The surface this nanobody covered in the models ran across a helix, the neighbouring strands and the surrounding loops of a glutaredoxin domain-containing protein from an unclassified Caudoviricetes virus. Every structure and binding outcome here was computed rather than measured.

Target sequence: MSSEQFFIVYTKPKCPYCTLAVDLLNEHGKIFDVVDLLQDQKSMSYIKGRGCTTVPQVFTATQVGRHLQRKELIGGHADLVKYFKKKN

Starting nanobody: EVQLVESGGGLVQPGGSLRLSCAASGSIDRVQRGAWYRQAPGKGRELVAGISSSGRAAYADSVKGRFTISRDNAKNTLYLQMNSLRPEDTAVYYCAFLGYRPSNGRYITYWGQGTLVTVSS

A model of the two together, with the target as the first chain:
């Protein structure tokens, strides 16, 4: 059986595009973690260090041992829409 | 205050089966996804299985073909059917639900307190 593709969505409170990204993943039946950057300083530092200034930031992810690990940055909601269109 | 309550754990012999349940004791706003995690002694918590709000499931490689996750959205209840159990499946199993609270616009993960599964002869 082929490997499942997991995702991580970085969010902040009161973020409409974050909700749209989560809804899109849910509509596609994907399994994902949601990280609130205001409650996860390590993730906030990583996102800022990459030069990302907006939320959501969506990554593909794999399970590595006991946690999901970021794989590739997809981007925001619009990028996630394009991502699913490219995967026929 | 929302609490998740796991049940169905216990002692079972290798090759046996158990069915875990996780029920919310309150209302969870806009439930998104559910998941089962497990934590063996001295190890970190690992994802076992997840299920989207639409019912699509995904599994860790170590449990594929043996475990089945399901959910009853009307009851906010999550299930894990565990078959062909092995000693390495011994762990405390935790359920989790991702919810969204419109009043403050925040996603919240609710965790259960855990139920012990021991697989030994």
């Amino acid at each position: 059986m082929s490997s499942e593709q997991f995702f991580i969505v970085y969010t902040k409170p009161k973020c409409p595009y974050c909700t749209l990204a989560v809804d899109l993943l849910n509509e596609h039946g994907k399994i994902f973690d949601v990280v609130d950057l205001l409650q996860d300083q390590k993730s906030m530092s990583y996102i800022k260090g990459r030069g990302c200034t907006t939320v959501p930031q969506v990554f593909t992810a794999t399970q590595v041992g006991r946690h999901l690990q970021r794989k590739e940055l997809i981007g925001g909601h619009a990028d996630l829409v394009k991502y699913f269109k490219k995967k026929n | 205050e929302v609490q998740l309550v796991e049940s169905g754990g216990g002692l079972v012999q290798p090759g046996g089966s158990l069915r875990l349940s996780c029920a919310a004791s309150g209302s969870i706003d806009r439930v998104q996804r559910g998941a089962w995690y497990r934590q063996a002694p001295g190890k970190g918590r690992e994802l076992v299985a997840g299920i989207s709000s639409s019912g699509r499931a995904a599994y860790a490689d170590s449990v594929k073909g043996r475990f089945t996750i399901s959910r009853d959205n009307a009851k906010n209840t999550l299930y894990l059917q565990m078959n062909s159990l092995r000693p390495e499946d011994t762990a405390v199993y935790y359920c989790a639900f991702l919810g969204y609270r419109p009043s403050n616009g925040r996603y919240i993960t609710y965790w259960g307190q855990g139920t012990l599964v021991t697989v030994s002869s």

Residues are numbered sequentially along each chain, not by an antibody scheme, and all swaps were made in the binder. The starting nanobody, which the model could not place with confidence, served as the first working design.

## Variant 1: positions 33 and 106

R33Q+R106E was predicted to bind better, and became the working design. A credible complex appeared. In CDR1, Q33 lay against the target's I31 and F32 and hydrogen-bonded to the F32 backbone, a natural job for an amide beside a strand. In CDR3, E106 rested on target P13, though close to the like-charged D36. Neither swap was tested alone, so the credit was shared.

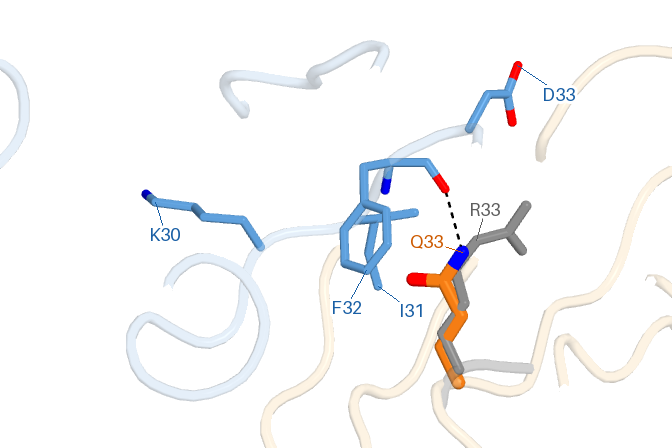
R33Q near target K30, I31, F32 and D33, with the old side chain in gray, the new one in orange and target residues in blue. Each close-up shows one of several predicted models, with close polar atoms joined by dashes; some don't hold up in repeat predictions, and the text doesn't count them.

## Variant 2: position 53

S53R left predicted binding about level with the working design, and was not kept. The CDR2 serine had only grazed target N26, while arginine leaned on it and formed a salt bridge with D23. The cost of immobilizing and desolvating a long, charged side chain may have cancelled the gain.

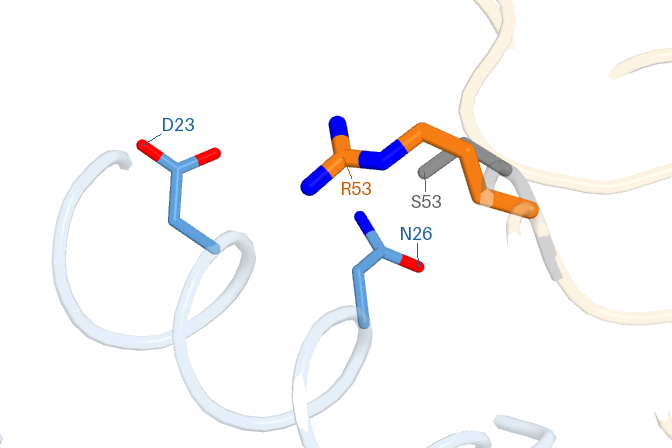
S53R beside target D23 and N26.

## Variant 3: positions 52, 54 and 104

S52T+S54P+N104A probably impaired binding, according to the model, and was dropped. In CDR2, S52 had sat against target G29 and S54 had hydrogen-bonded to the N26 backbone, while N104 in CDR3 had brushed P13 and K14. The variant had no reliable pose, leaving the responsible swap unclear.

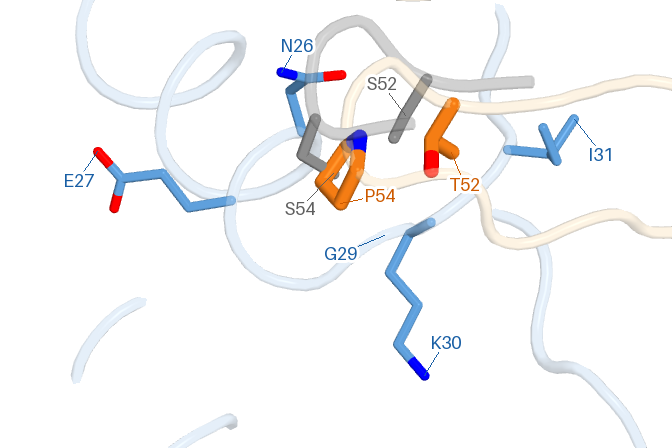
S52T and S54P near target N26, E27, G29, K30 and I31.

## Variant 4: positions 54, 98 and 104

With S54P+L98V+N104L, the nanobody was predicted to bind far more tightly, and all three swaps were carried forward. P54 traded the serine's hydrogen bond for packing against target N26 and E27, at the end of the helix. In CDR3, V98 kept leucine's hydrophobic partners, F32 and V34, and L104 formed a backbone-to-backbone hydrogen bond with K14. The binder's E106 also gained a hydrogen bond to target T11 and contact with D36.

Proline may have stiffened CDR2 while CDR3 settled into a closer fit, but no single swap could be credited.

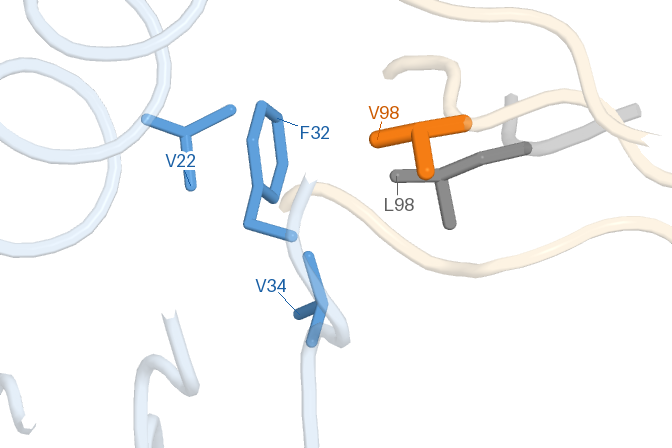
L98V beside target V22, F32 and V34.

## Variant 5: position 52

Predicted affinity for the S52T variant went down, so serine stayed. Threonine extended the contact from target G29 to K30 and I31, but the binder's P54 came away from N26 and E27. The extra methyl group may have levered CDR2 off the helix, which could also have contributed to the result in variant 3.

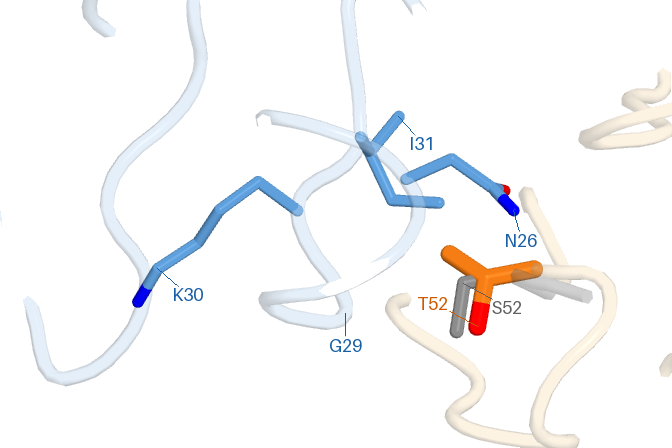
S52T among target N26, G29, K30 and I31.

## Variant 6: positions 32, 52 and 58

Q32D+S52T+A58P was predicted to be far worse. Q32 in CDR1 had hydrogen-bonded to target D23 and N26, S52 had touched G29, and A58 in CDR2 had nestled against E4 and F6. The model could no longer settle on a complex. S52T was already suspect, but the other swaps could have added to the damage.

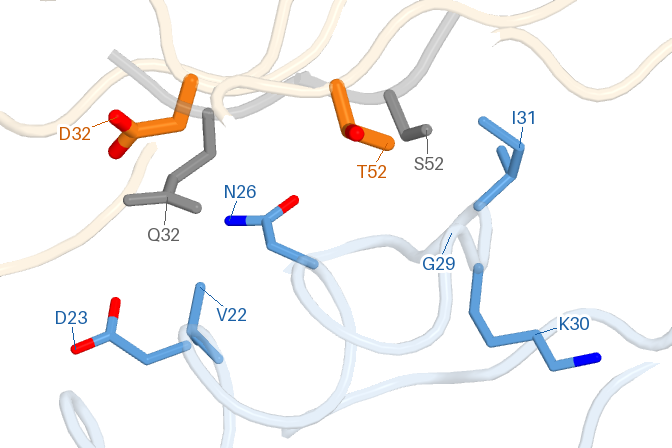
S52T and Q32D near target V22, D23, N26, G29, K30 and I31.

## Variant 7: positions 32 and 58

Q32D+A58P sent predicted binding far below that of the working design. Even with serine retained at 52, no dependable pose emerged. Changing the glutamine on the target helix and the alanine beside target F6 was enough, without any help from S52T.

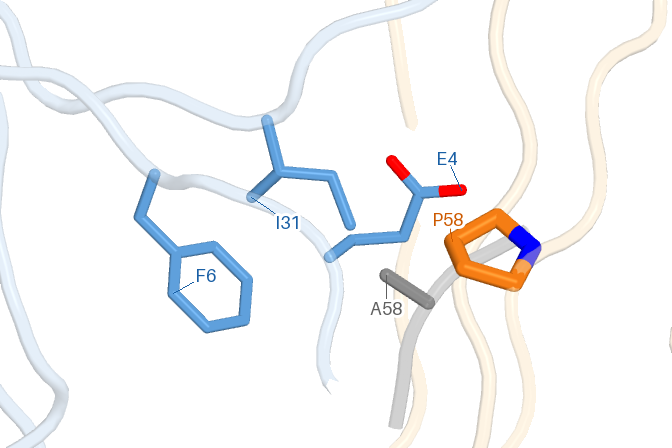
A58P beside target E4, F6 and I31.

## Variant 8: positions 33, 54 and 59

The model rated Q33Y+P54S+Y59H a severe impairment, with no trustworthy placement. The swaps removed the amide that bonded to the target's F32 backbone, the proline resting on N26 and E27, and a CDR2 tyrosine that only skimmed S2. The first two had more contact to lose, although the effects could not be separated.

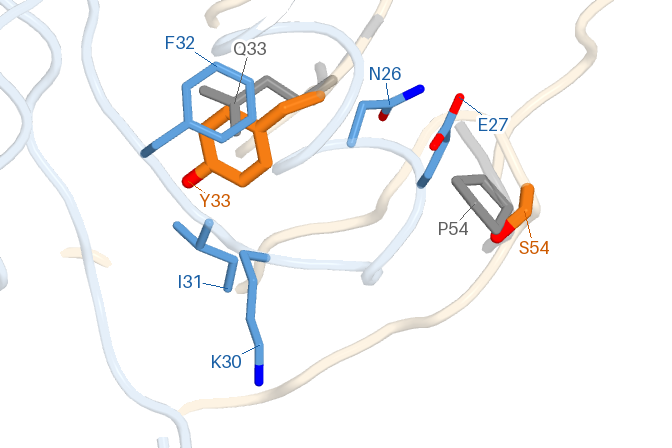
Q33Y and P54S near target N26, E27, K30, I31 and F32.

## Variant 9: position 32

Q32D alone gave a much looser predicted binder, which could not be placed with any certainty. Glutamine had lain against target N26 and hydrogen-bonded to both it and D23. Aspartate is shorter, has no side-chain hydrogen to donate, and would bring negative charge toward D23. That mismatch plausibly contributed in variants 6 and 7 too.

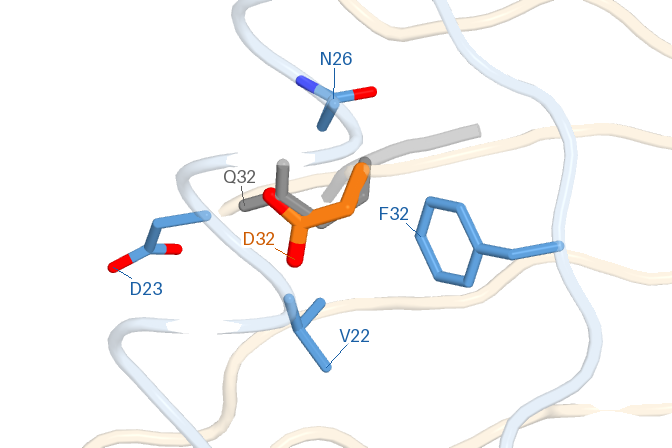
Q32D laid onto the earlier design's pose, near target V22, D23, N26 and F32.

## Variant 10: positions 32, 106 and 107

Predicted affinity for Q32D+E106K+Y107H fell steeply. This time there was a pose to inspect, and D32 lay against target V22 and N26, near the like-charged D23 and without glutamine's hydrogen bonds. K106 formed a salt bridge with target D36 but lost the bond to T11. In CDR3, H107 kept tyrosine's contacts with T19 and V22 but lost its packing and hydrogen bond at D23.

The binder's V98 also left F32 and V34, and P54 left E27. The new salt bridge did not rescue the variant, though Q32D obscured the effects of the other swaps.

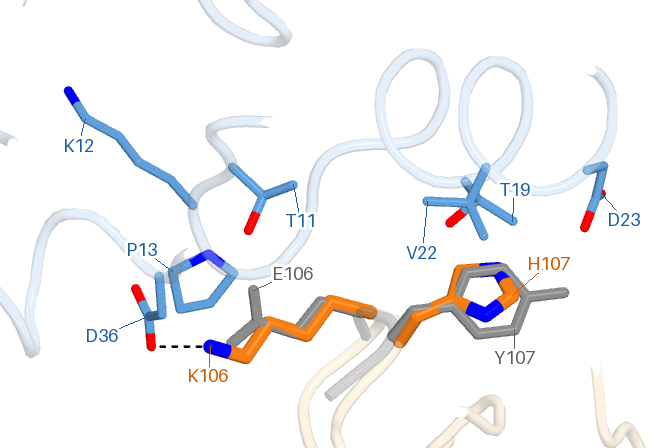
Y107H and E106K near target T11, K12, P13, T19, V22, D23 and D36.

## Variant 11: position 58

A58P by itself was predicted to be far worse. Proline kept alanine's contacts with target E4 and F6 and added I31. The binder's P54 shifted from E27 toward G29, and its R30 gained a salt bridge with target D23. These contacts did not explain so large a drop. Proline may have strained the backbone at the end of CDR2.

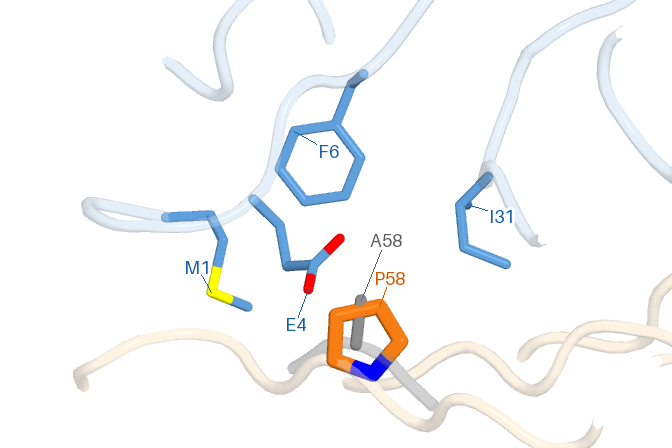
A58P among target M1, E4, F6 and I31.

## Variant 12: positions 32, 50 and 56

Q32D+G50F+R56Y lowered predicted binding sharply and left no convincing complex. Besides removing Q32's hydrogen bonds, it put aromatic rings into CDR2, where G50 had been in light contact with target I31 and R56 had rested on G29. Crowding was possible, but Q32D alone could have accounted for the result.

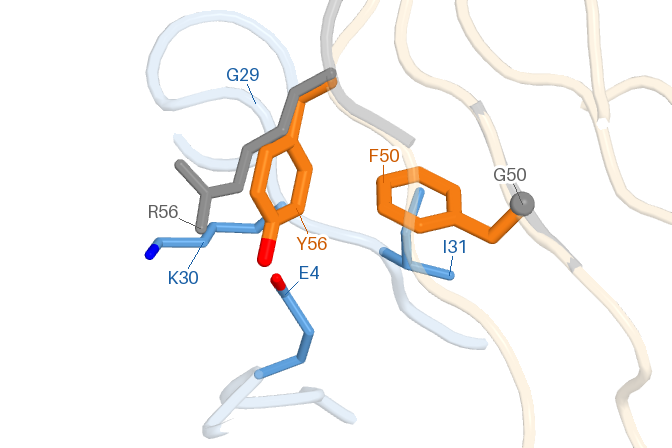
R56Y and G50F laid onto the earlier design's pose, near target E4, G29, K30 and I31.

## Variant 13: position 99

G99I came out as a major impairment in the prediction, with the pose left unresolved. This CDR3 glycine had made no consistent contact with the target, so the cause was probably indirect. A bulky, branched residue may have disturbed the loop shape that positioned V98 and the residues from 104 to 107.

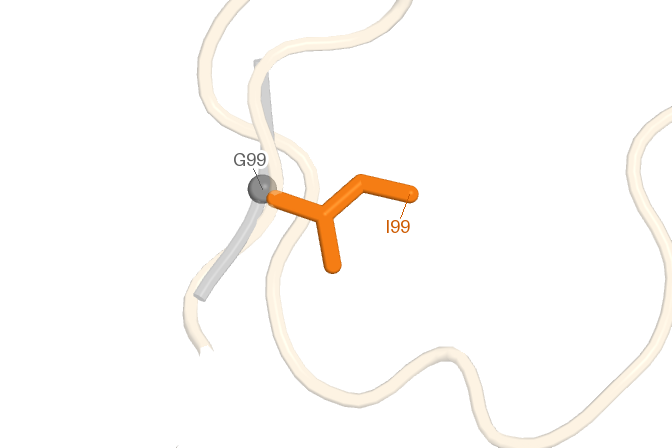
G99I, with no target residue close enough to be drawn.

## Variant 14: position 56

R56E produced a tighter predicted binder and became the working design. Glutamate rested on target G29 just as arginine had. Elsewhere, the binder's A58 gained contact with target I31, and E106 with K12. Negative charge may have been more welcome near target K30, but no salt bridge appeared there, so the local contacts left the gain unexplained.

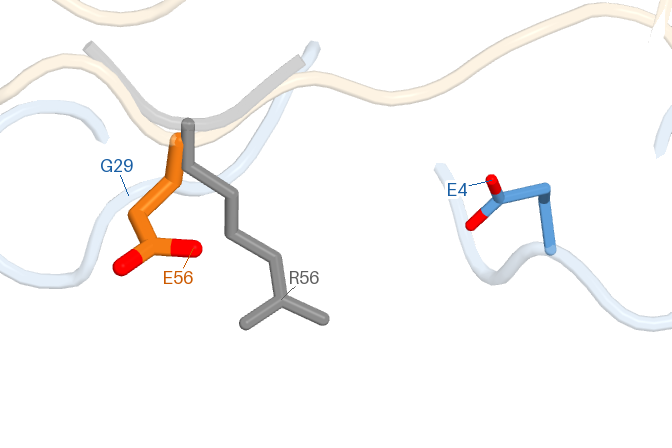
R56E near target E4 and G29.

## Variant 15: positions 32, 52 and 104

Predicted affinity for Q32D+S52T+L104A dropped a long way, and no firm pose remained. In the updated working design, Q32 had hydrogen-bonded to target N26, S52 had touched G29, and L104 had paired its backbone with K14. Alanine could in principle make the same backbone bond, and the other two swaps had each hurt alone, so little could be concluded about position 104.

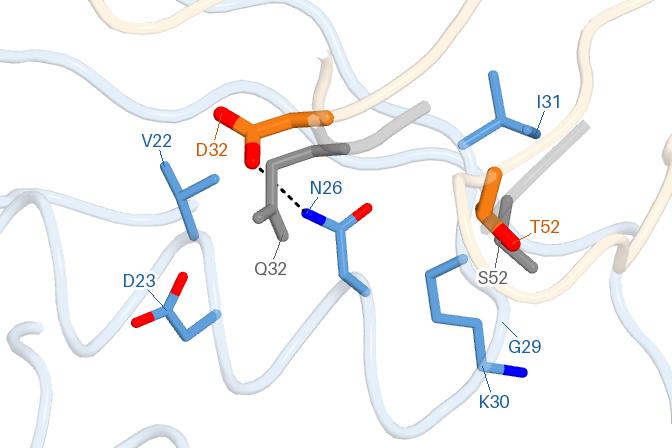
S52T and Q32D near target V22, D23, N26, G29, K30 and I31.

## Variant 16: positions 32, 56 and 104

Q32D+E56R+L104A was predicted to be far worse, and the model found no secure placement. It removed the amide facing target N26, restored the less favored arginine beside G29, and trimmed the leucine by K14. Once again, Q32D was a sufficient explanation.

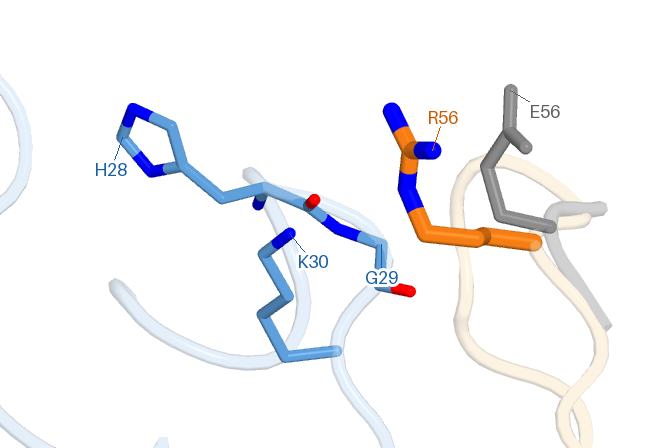
E56R laid onto the earlier design's pose, near target H28, G29 and K30.

## The design and its target

The best design overall was variant 14, carrying R33Q+S54P+R56E+L98V+N104L+R106E. It had a confidently modelled interface and was predicted to bind far better than the start.

Final nanobody: EVQLVESGGGLVQPGGSLRLSCAASGSIDRVQQGAWYRQAPGKGRELVAGISSPGEAAYADSVKGRFTISRDNAKNTLYLQMNSLRPEDTAVYYCAFVGYRPSLGEYITYWGQGTLVTVSS

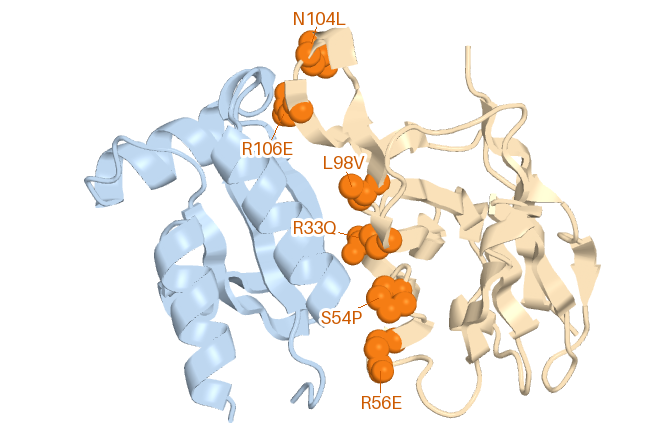
The whole final complex, with the target in pale blue, the binder in pale orange and side chains that differ from the start as orange spheres.

Against the target helix, the predictions favored polar but uncharged partners: binder Q32 and S53 bonding to N26, and Y107 covering T19 and V22 while bonding to D23. Along the strands, the best design offered Q33 to the F32 backbone and compact hydrophobic residues to the side chains, with V98 on F32 and V34, and A58 on F6 and I31.

Around target N26 and G29, the favored CDR2 had a small serine at 52, proline at 54 and glutamate at 56. In CDR3, the backbone at 104 and 105 paired with target K14, and E106 bonded to T11. The side chains at 33, 54, 98, 104 and 106 were only ever judged in combinations. Framework residues contributed too, though untested, with Y37 bonding to target D33, and E46 and K64 forming salt bridges with target R66 and E4.

The predictions argued against aspartate at binder position 32, a branched threonine at 52, proline at 58 and a bulky isoleucine in place of G99. No variant that added a salt bridge to target D23 or D36 improved predicted binding, and the model appeared to favor well-seated loops and matched hydrogen bonds over extra contacts.